Scientist: The surface of rubredoxin that this antibody Fv covers combines short strands with cysteine-bearing loops, flanked by charged residues.

The target sequence is: MLFPVLKEEMVELVQKNASSRWVCLECHYIYDPAKGDKTQEIPPGISFESLPDTWRCPECKILKVKKGVFRRLEE

The starting design is: VH: EVQLVESGAEVKKPGSSVKVSCKASGYTFRLYAMHWVRQAPGQGLEWMGGINTILGTPYYAQKFQGRVTITADESTSTAYMELSSLRSEDTAVYYCARKGNDEGGVLDVWGQGTTVTVSS VL: QSALTQPASVSGSLGQSVTISCTGTSSNMGEHNYISWYQQHPGKAPNLMIYETTRASGVSNRFSGSKSGNTASLTISGLQAEDEADYYCSSSSRSKYFVFGGGTKLTVL

Predicted starting complex, target first:
């Protein structure tokens, strides 16, 4: 059955990308999905991509959607 | 193990410059900003400035604006602080310190300090 | 002239508790500032002890931090001889700009 194998690999890849940490290029803050962000009521387990557009770096307050501010850490 | 190792002690004349190096090891250099803090004999800690090691952009305490230059070299994992137009009041121990990258601004790892003596 | 005011010295007897204060203004002790505490033994580099109310890795639970209004406090319980050192508070803004208190010399009697 080809679909079950491909589905499992695709789910694993999506979960790996969803758990990626992101660094604020302005201040070095690292958003870690495993920790979330209590200051803006983001529970653990939320990917960076799923953060609301109004979310800001909790340390330097720069807006998530500002172009070129956050970079995914390749791990 | 995370370490910051600074260059050796310096004796300088007034009006000259000093450049202190801080070599980092045990962590990914560009993920952490680097800061410089000095301490004159018998005195407290005084923040001088820091550098964004991703963008290479320094930032300085107002007191040192114009006399201090902070740089970083990713290829050698080394930060530098240069203080110009030295005066006797610049006699101090100069520390590099790494800024942590979660839960606000803290200086979580410190170098051993570099003694700079400015005398005629 | 420090932007954060600490007492110059405090003392306590072995086994007792002491509290070191760090007072600023709304501009450096507000909700957008992060407060930390450093211990420094003679001839050594400073060592991070407390960030906000969280102890740094390996720091004894005898150390605790708190903040009320424009004053942060470091409390050391069960004083031991090794606690004799200088203690500095610090405030950071936007994780980039730091200021230190003037420092407090703790003497253990």
């Amino acid at each position: 059955m080809l679909f079950p194998v491909l589905k499992e690999e695709m789910v694993e890849l999506v979960q790996k990308n969803a758990s990626s940490r992101w660094v604020c290029l302005e201040c070095h803050y690292i958003y870690d999905p495993a920790k979330g962000d209590k200051t803006q009521e983001i529970p653990p387990g939320i990917s960076f991509e799923s953060l609301p557009d109004t979310w800001r770096c909790p340390e330097c307050k720069i807006l998530k959607v500002k172009k070129g501010v956050f970079r995914r850490l390749e791990e | 193990e995370v370490q910051l190792v600074e260059s050796g002690a310096e004796v300088k004349k007034p009006g000259s410059s000093v450049k202190v190096s801080c070599k980092a090891s045990g962590y990914t250099f560009r993920l952490y900003a680097m800061h410089w803090v000095r301490q004159a004999p018998g005195q407290g800690l005084e923040w001088m400035g820091g550098i964004n090691t991703i963008l290479g952009t320094p930032y300085y305490a107002q007191k040192f604006q114009g006399r201090v230059t902070i740089t970083a070299d990713e290829s050698t994992s080394t930060a530098y602080m240069e203080l110009s137009s030295l005066r006797s009041e610049d006699t101090a121990v100069y520390y590099c310190a790494r800024k942590g990258n979660d839960e606000g601004g803290v200086l979580d790892v410190w170098g051993q300090g570099t003694t700079v003596t400015v005398s005629s | 002239q420090s932007a954060l005011t600490q007492p110059a010295s405090v003392s306590g007897s072995l086994g007792q508790s002491v509290t070191i204060s760090c007072t600023g203004t709304s501009s450096n002790m507000g909700e957008h500032n992060y407060i930390s505490w450093y211990q420094q033994h003679p001839g050594k580099a400073p060592n991070l002890m407390i960030y906000e109310t969280t102890r740094a890795s390996g720091v004894s639970n005898r150390f605790s931090g708190s903040k009320s209004g424009n004053t942060a406090s470091l409390t050391i319980s069960g004083l031991q001889a090794e606690d004799e050192a200088d203690y500095y508070c610090s405030s950071s803004s936007r994780s980039k700009y730091f200021v230190f208190g003037g420092g407090t010399k703790l003497t253990v009697l």

How do they meet?

Colleague: All structures and binding outcomes here are computed, with no measurements behind them. Numbering is sequential along each chain; binder residues carry VH or VL, and unprefixed residues are the target's. VH A33, VH N52 and VH T53 gather around H28, while VH K99 and VL S95 engage E59.

Scientist: Is VH L55P predicted to enhance affinity, reduce it or be neutral?

Colleague: It is predicted to enhance it greatly, and becomes the best design so far. In CDR-H2, leucine grazes L25, and proline grazes L25 and R71. More changes nearby: VH I54 loses its packing against L25 and H28, the backbones of VH L31 and VH I54 gain hydrogen bonds to H28, and VH R30 gains one to the E74 backbone. Proline may help by restraining the loop's shape.

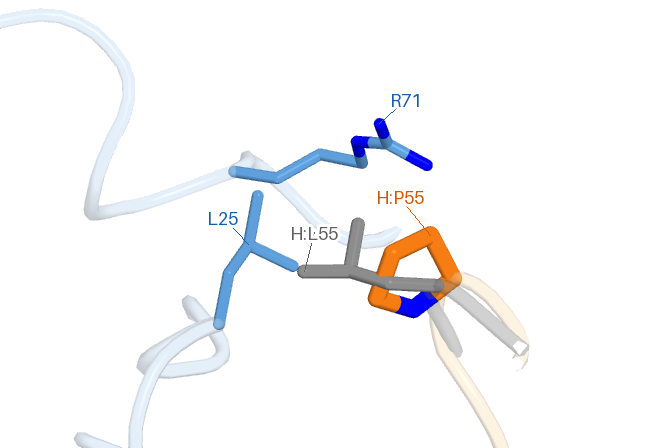
VH L55P near L25 and R71, with the old side chain gray, the new one orange and target residues blue. Each close-up shows one of several predicted models, with close polar atoms joined by dashes; the discussion ignores those that don't recur across predictions.

Scientist: Could VH N101Y with VH D102E tighten the modelled hold?

Colleague: No, the modelled hold is far looser. In CDR-H3, VH N101 lies against I30 and pairs with its backbone, while VH D102 forms a salt bridge with K35. The variant cannot be placed reliably, so its contacts are unknown and neither substitution can be singled out.

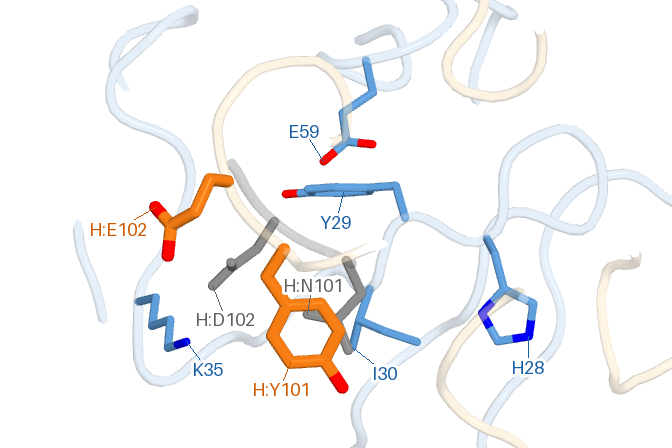
VH N101Y and VH D102E laid onto the earlier pose, near I30, K35 and E59.

Scientist: Is predicted binding lower or higher after VH G105P with VL Y34W?

Colleague: Predicted binding is higher, and both join VH L55P in the best design so far. Proline rests against E59, where glycine makes no lasting contact. In CDR-L1, tryptophan trades tyrosine's hydrogen bond to the P58 backbone for packing against P58, and still touches E59. The added packing may outweigh three backbone hydrogen bonds lost from CDR-H3, but the credit belongs to the pair.

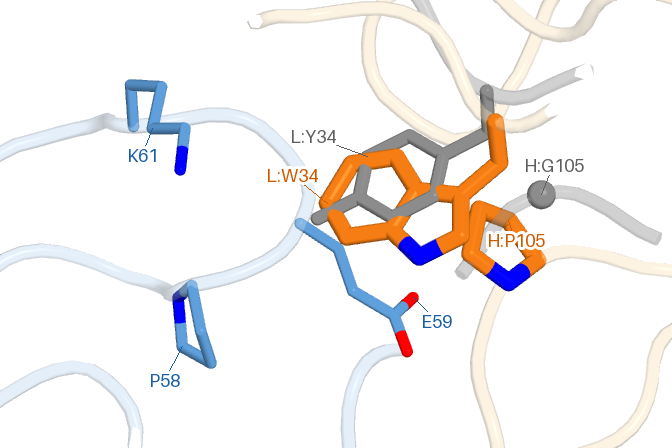
VL Y34W and VH G105P beside P58, E59 and K61.

Scientist: Does VH N52I with VL H32Y reduce computed binding?

Colleague: Yes, computed binding drops sharply. Asparagine hydrogen-bonds to the backbone of L25 and E26. Isoleucine packs in the same region but cannot make those bonds, and VH I54 loses its bond to H28. Tyrosine, like histidine, leans on K61. The missing bonds are a plausible cause, though this trial doesn't separate the substitutions.

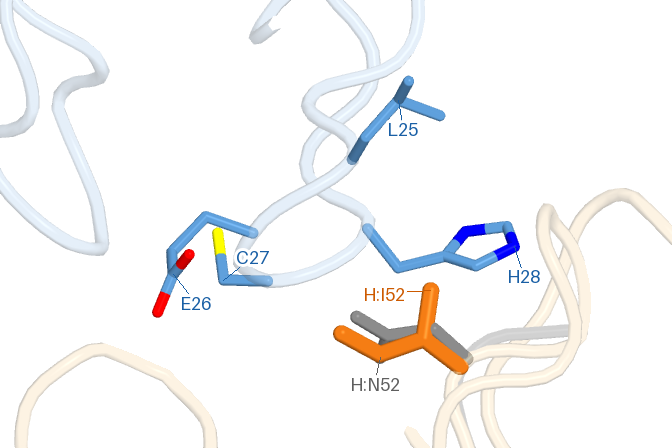
VH N52I beside L25, E26, C27 and H28.

Scientist: How would you classify VH I54S with VH P105L?

Colleague: As strongly affinity-reducing in the prediction. VH I54 packs against V23 and R71, and VH P105 against E59. No dependable pose emerges afterwards. Serine removes hydrophobic bulk and leucine removes proline's rigidity, so either could matter.

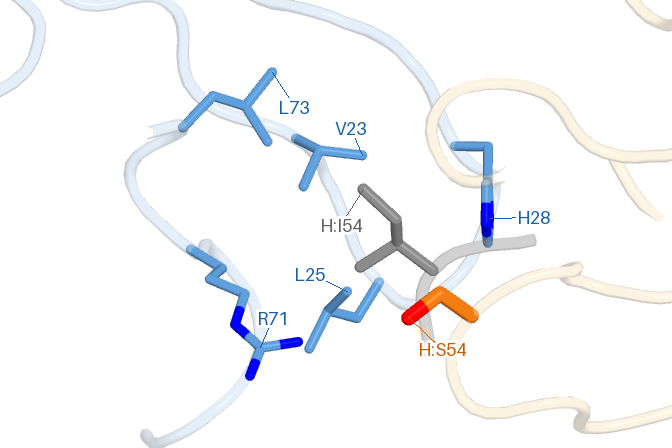
VH I54S near V23, H28 and R71.

Scientist: Could VH Y32W with VL S95Y give a tighter predicted hold?

Colleague: No, a much looser one is predicted. VH Y32 only brushes H28, whereas VL S95 sits against C27 and E59 and hydrogen-bonds to the latter. Larger rings might crowd the interface, but the variant's placement is too uncertain to tell.

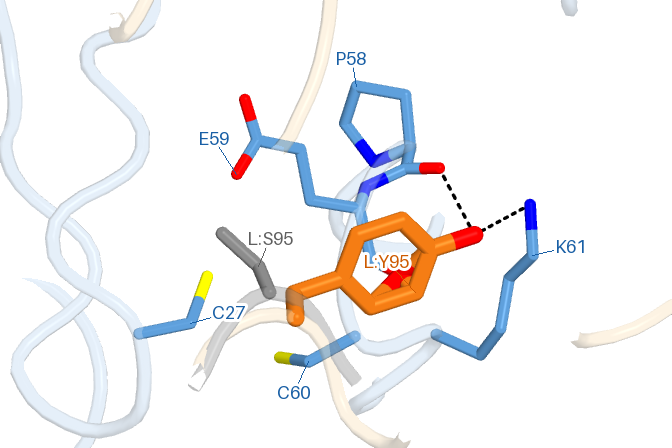
VL S95Y near C27, E59 and C60.

Scientist: Is modelled binding lower or higher after VL H32D?

Colleague: Neither; it is predicted to be essentially the same, so the substitution is not kept. Histidine packs against K61, while aspartate scarcely reaches it. Opposite charges nearby don't guarantee a salt bridge.

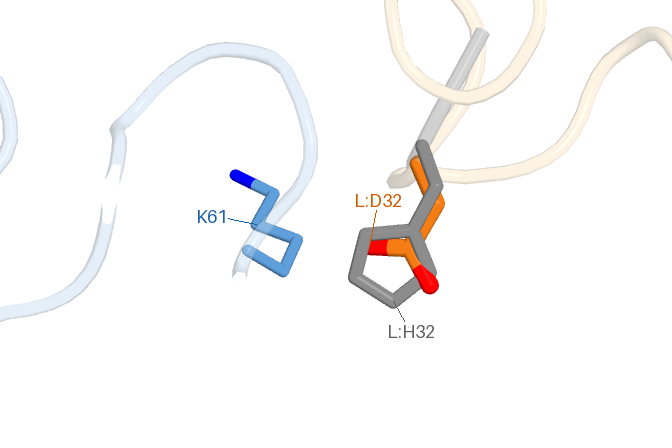
VL H32D beside K61.

Scientist: Does VH R30S reduce predicted binding?

Colleague: Yes, the prediction is weaker. This CDR-H1 position keeps its backbone hydrogen bond to H28 but loses arginine's bond to the E74 backbone. Serine is presumably too short to span that gap.

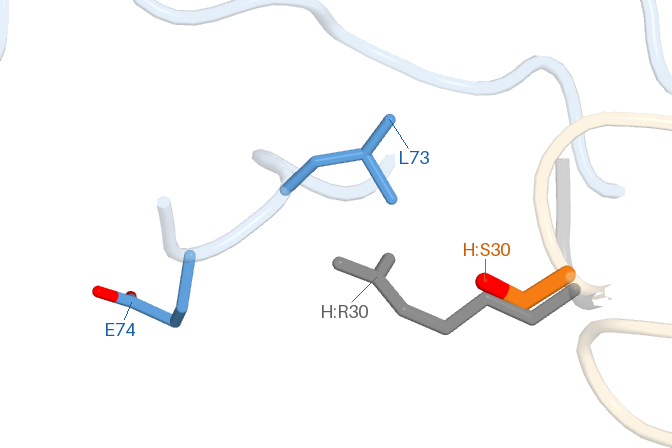
VH R30S near L73 and E74.

Scientist: Is VL R94K with VL S95Y expected to be enhancing, reducing or neutral?

Colleague: It is expected to reduce affinity greatly. In CDR-L3, lysine loses arginine's contact with C60. Tyrosine adds packing there and hydrogen-bonds to the backbone of E59 instead of its side chain. Meanwhile VH N52, VL H32 and VL W34 lose packing against C27, K61 and E59 respectively. Both trials containing this tyrosine fare badly, suggesting crowding, though neither isolates it.

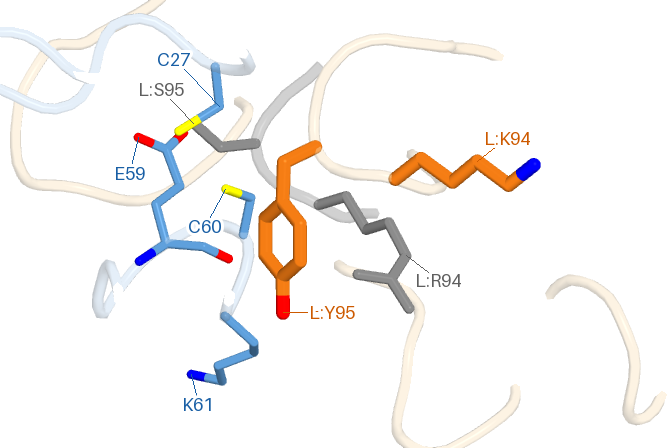
VL S95Y and VL R94K near C27, E59, C60 and K61.

Scientist: Could VH A33I with VH K99R strengthen the computed grip?

Colleague: No, the computed grip is far weaker. The small VH A33 fits against H28, and VH K99 both salt-bridges E59 and hydrogen-bonds to the C27 backbone. Both replacements are bulkier and may not fit, but there is no trustworthy pose to confirm that.

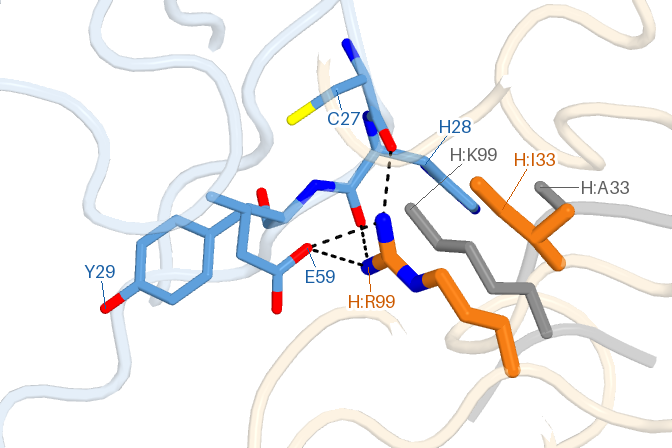
VH K99R and VH A33I near C27, H28 and E59.

Scientist: Does predicted binding end up lower or higher with VH L31K?

Colleague: It is predicted to be lower. The backbone bond to H28 survives, but leucine's packing against L73 goes. Lysine gains a salt bridge with E75 while approaching the positive R21, so repulsion and lost packing may outweigh the gain.

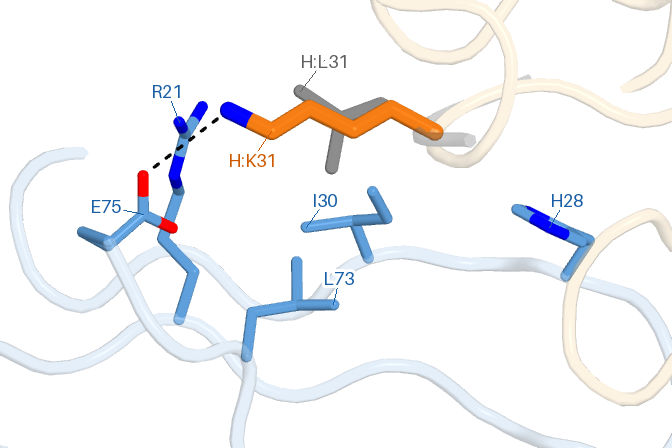
VH L31K among R21, H28, L73 and E75.

Scientist: Does VH L31F with VH N101H reduce modelled binding?

Colleague: Yes, modelled binding falls. Phenylalanine keeps leucine's contacts and adds R21 and E75, while histidine packs against I30, which asparagine only skims in the best design so far. VH I54 gains contact with L25, and VL H32 loses K61. These contacts don't clearly explain the decline.

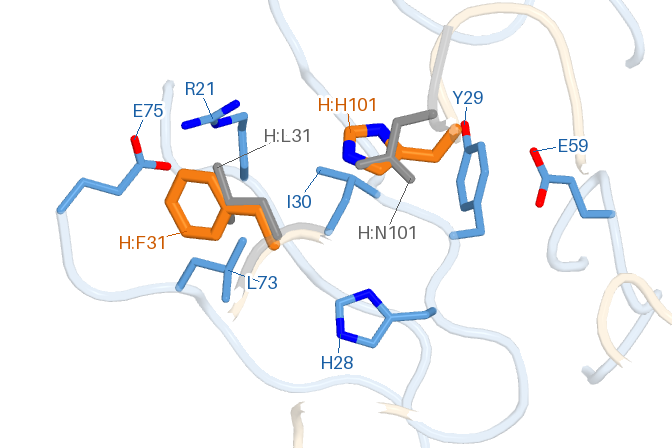
VH L31F and VH N101H near R21, I30, L73 and E75.

Scientist: Which class does VH N52R fall into?

Colleague: Strongly affinity-reducing, by prediction. Arginine still hydrogen-bonds to the backbone of L25 and E26 and touches H28, but its other packing shifts from C27 to E26. Those bonds alone seem insufficient, and asparagine's compact shape probably matters too.

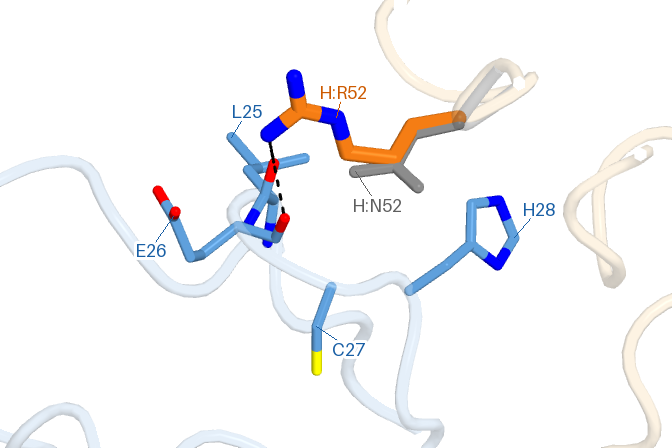
VH N52R beside L25, E26, C27 and H28.

Scientist: Could VH G104N tighten the predicted hold?

Colleague: No, the predicted hold loosens greatly. This CDR-H3 glycine only grazes E59, and the variant has no reliable pose. The loop may need glycine's tiny size or backbone freedom.

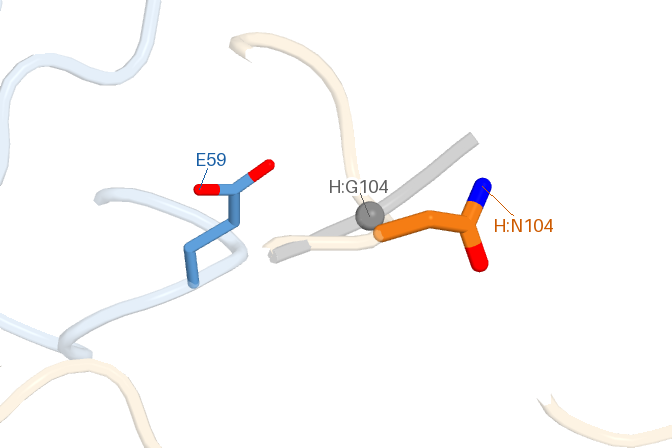
VH G104N laid onto the earlier pose, near E59.

Scientist: And is computed binding lower or higher after VH G104A?

Colleague: Computed binding is far lower. Alanine grazes E59 just as glycine does, so contacts offer no explanation. That even a methyl group is costly suggests a loop conformation suited to glycine.

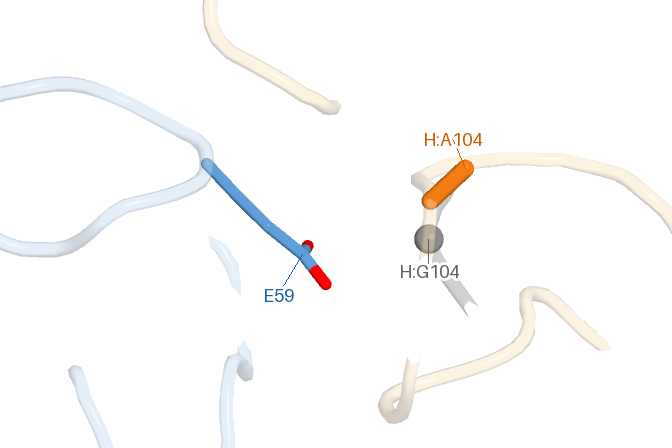
VH G104A beside E59.

Scientist: Does VH N52D reduce expected binding?

Colleague: Yes, a large reduction is expected, and the pose is unresolved. Aspartate matches asparagine's size but lacks the amide that can donate hydrogen bonds to the backbone of L25 and E26. Its negative charge might also repel E26.

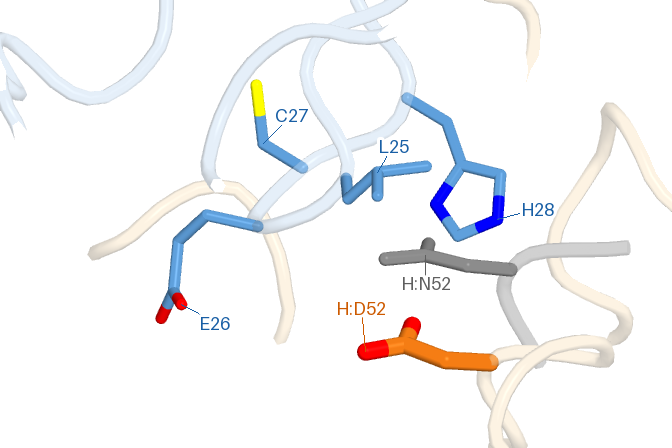
VH N52D near L25, E26, C27 and H28.

Scientist: How would you classify VL H32D with VL S95G?

Colleague: As affinity-enhancing in the prediction, and both are carried forward. Aspartate now packs against K61 and forms a salt bridge with it. Glycine exchanges serine's packing and side-chain hydrogen bond for a backbone-to-backbone bond with E59. VL K96 loses contact with C27 but gains a bond to the E26 backbone. Since VL H32D alone is neutral, glycine may let the loops settle where aspartate can reach K61, although glycine is untested without it.

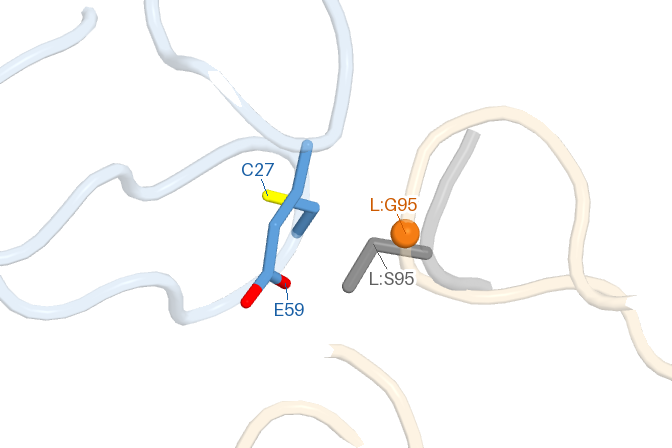
VL S95G beside C27 and E59.

Scientist: Which design ranks best overall?

Colleague: The one combining VH L55P, VH G105P, VL H32D, VL Y34W and VL S95G. It is predicted to bind far better than the start, with a confidently modelled interface.

Its sequence is: VH: EVQLVESGAEVKKPGSSVKVSCKASGYTFRLYAMHWVRQAPGQGLEWMGGINTIPGTPYYAQKFQGRVTITADESTSTAYMELSSLRSEDTAVYYCARKGNDEGPVLDVWGQGTTVTVSS VL: QSALTQPASVSGSLGQSVTISCTGTSSNMGEDNWISWYQQHPGKAPNLMIYETTRASGVSNRFSGSKSGNTASLTISGLQAEDEADYYCSSSSRGKYFVFGGGTKLTVL

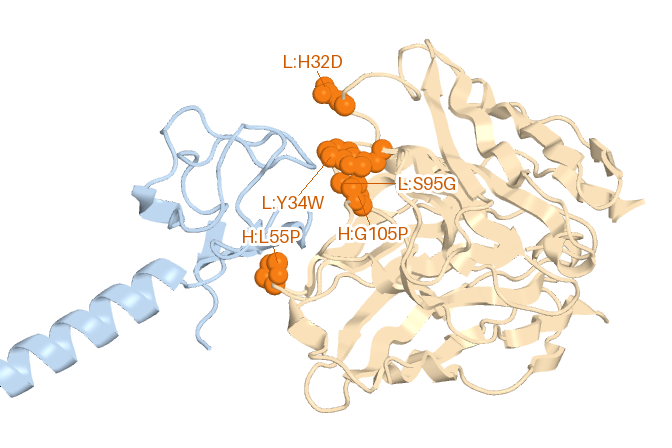
The whole final complex, with the target pale blue, the binder pale orange and side chains that differ from the start as orange spheres.

Scientist: What does this target want from a binder?

Colleague: Around H28, the predictions favor a compact amide at VH N52, supported by small VH A33, hydrogen-bonding VH T53, hydrophobic VH I54 and rigid VH P55. Nearby, they prefer VH L31 against L73 and the long VH R30 reaching E74.

Around P58 and E59, they favor the positive VH K99, packing from VH P105 together with VL W34, and glycine at VH 104 and VL 95, the latter alongside VL D32 facing K61. Salt bridges from VH D102 to K35 and VL K96 to E26 complete the rim, with VL R94 against C60.

They disfavor hydrophobic or charged replacements for VH N52, a side chain at VH 104, serine at VH 30 and lysine at VH 31. The paired substitutions that add bulk at VH 33, VH 99, VH 101 or VL 95 also fare worse, so extra contact appears useful only where it preserves the fit of the loops.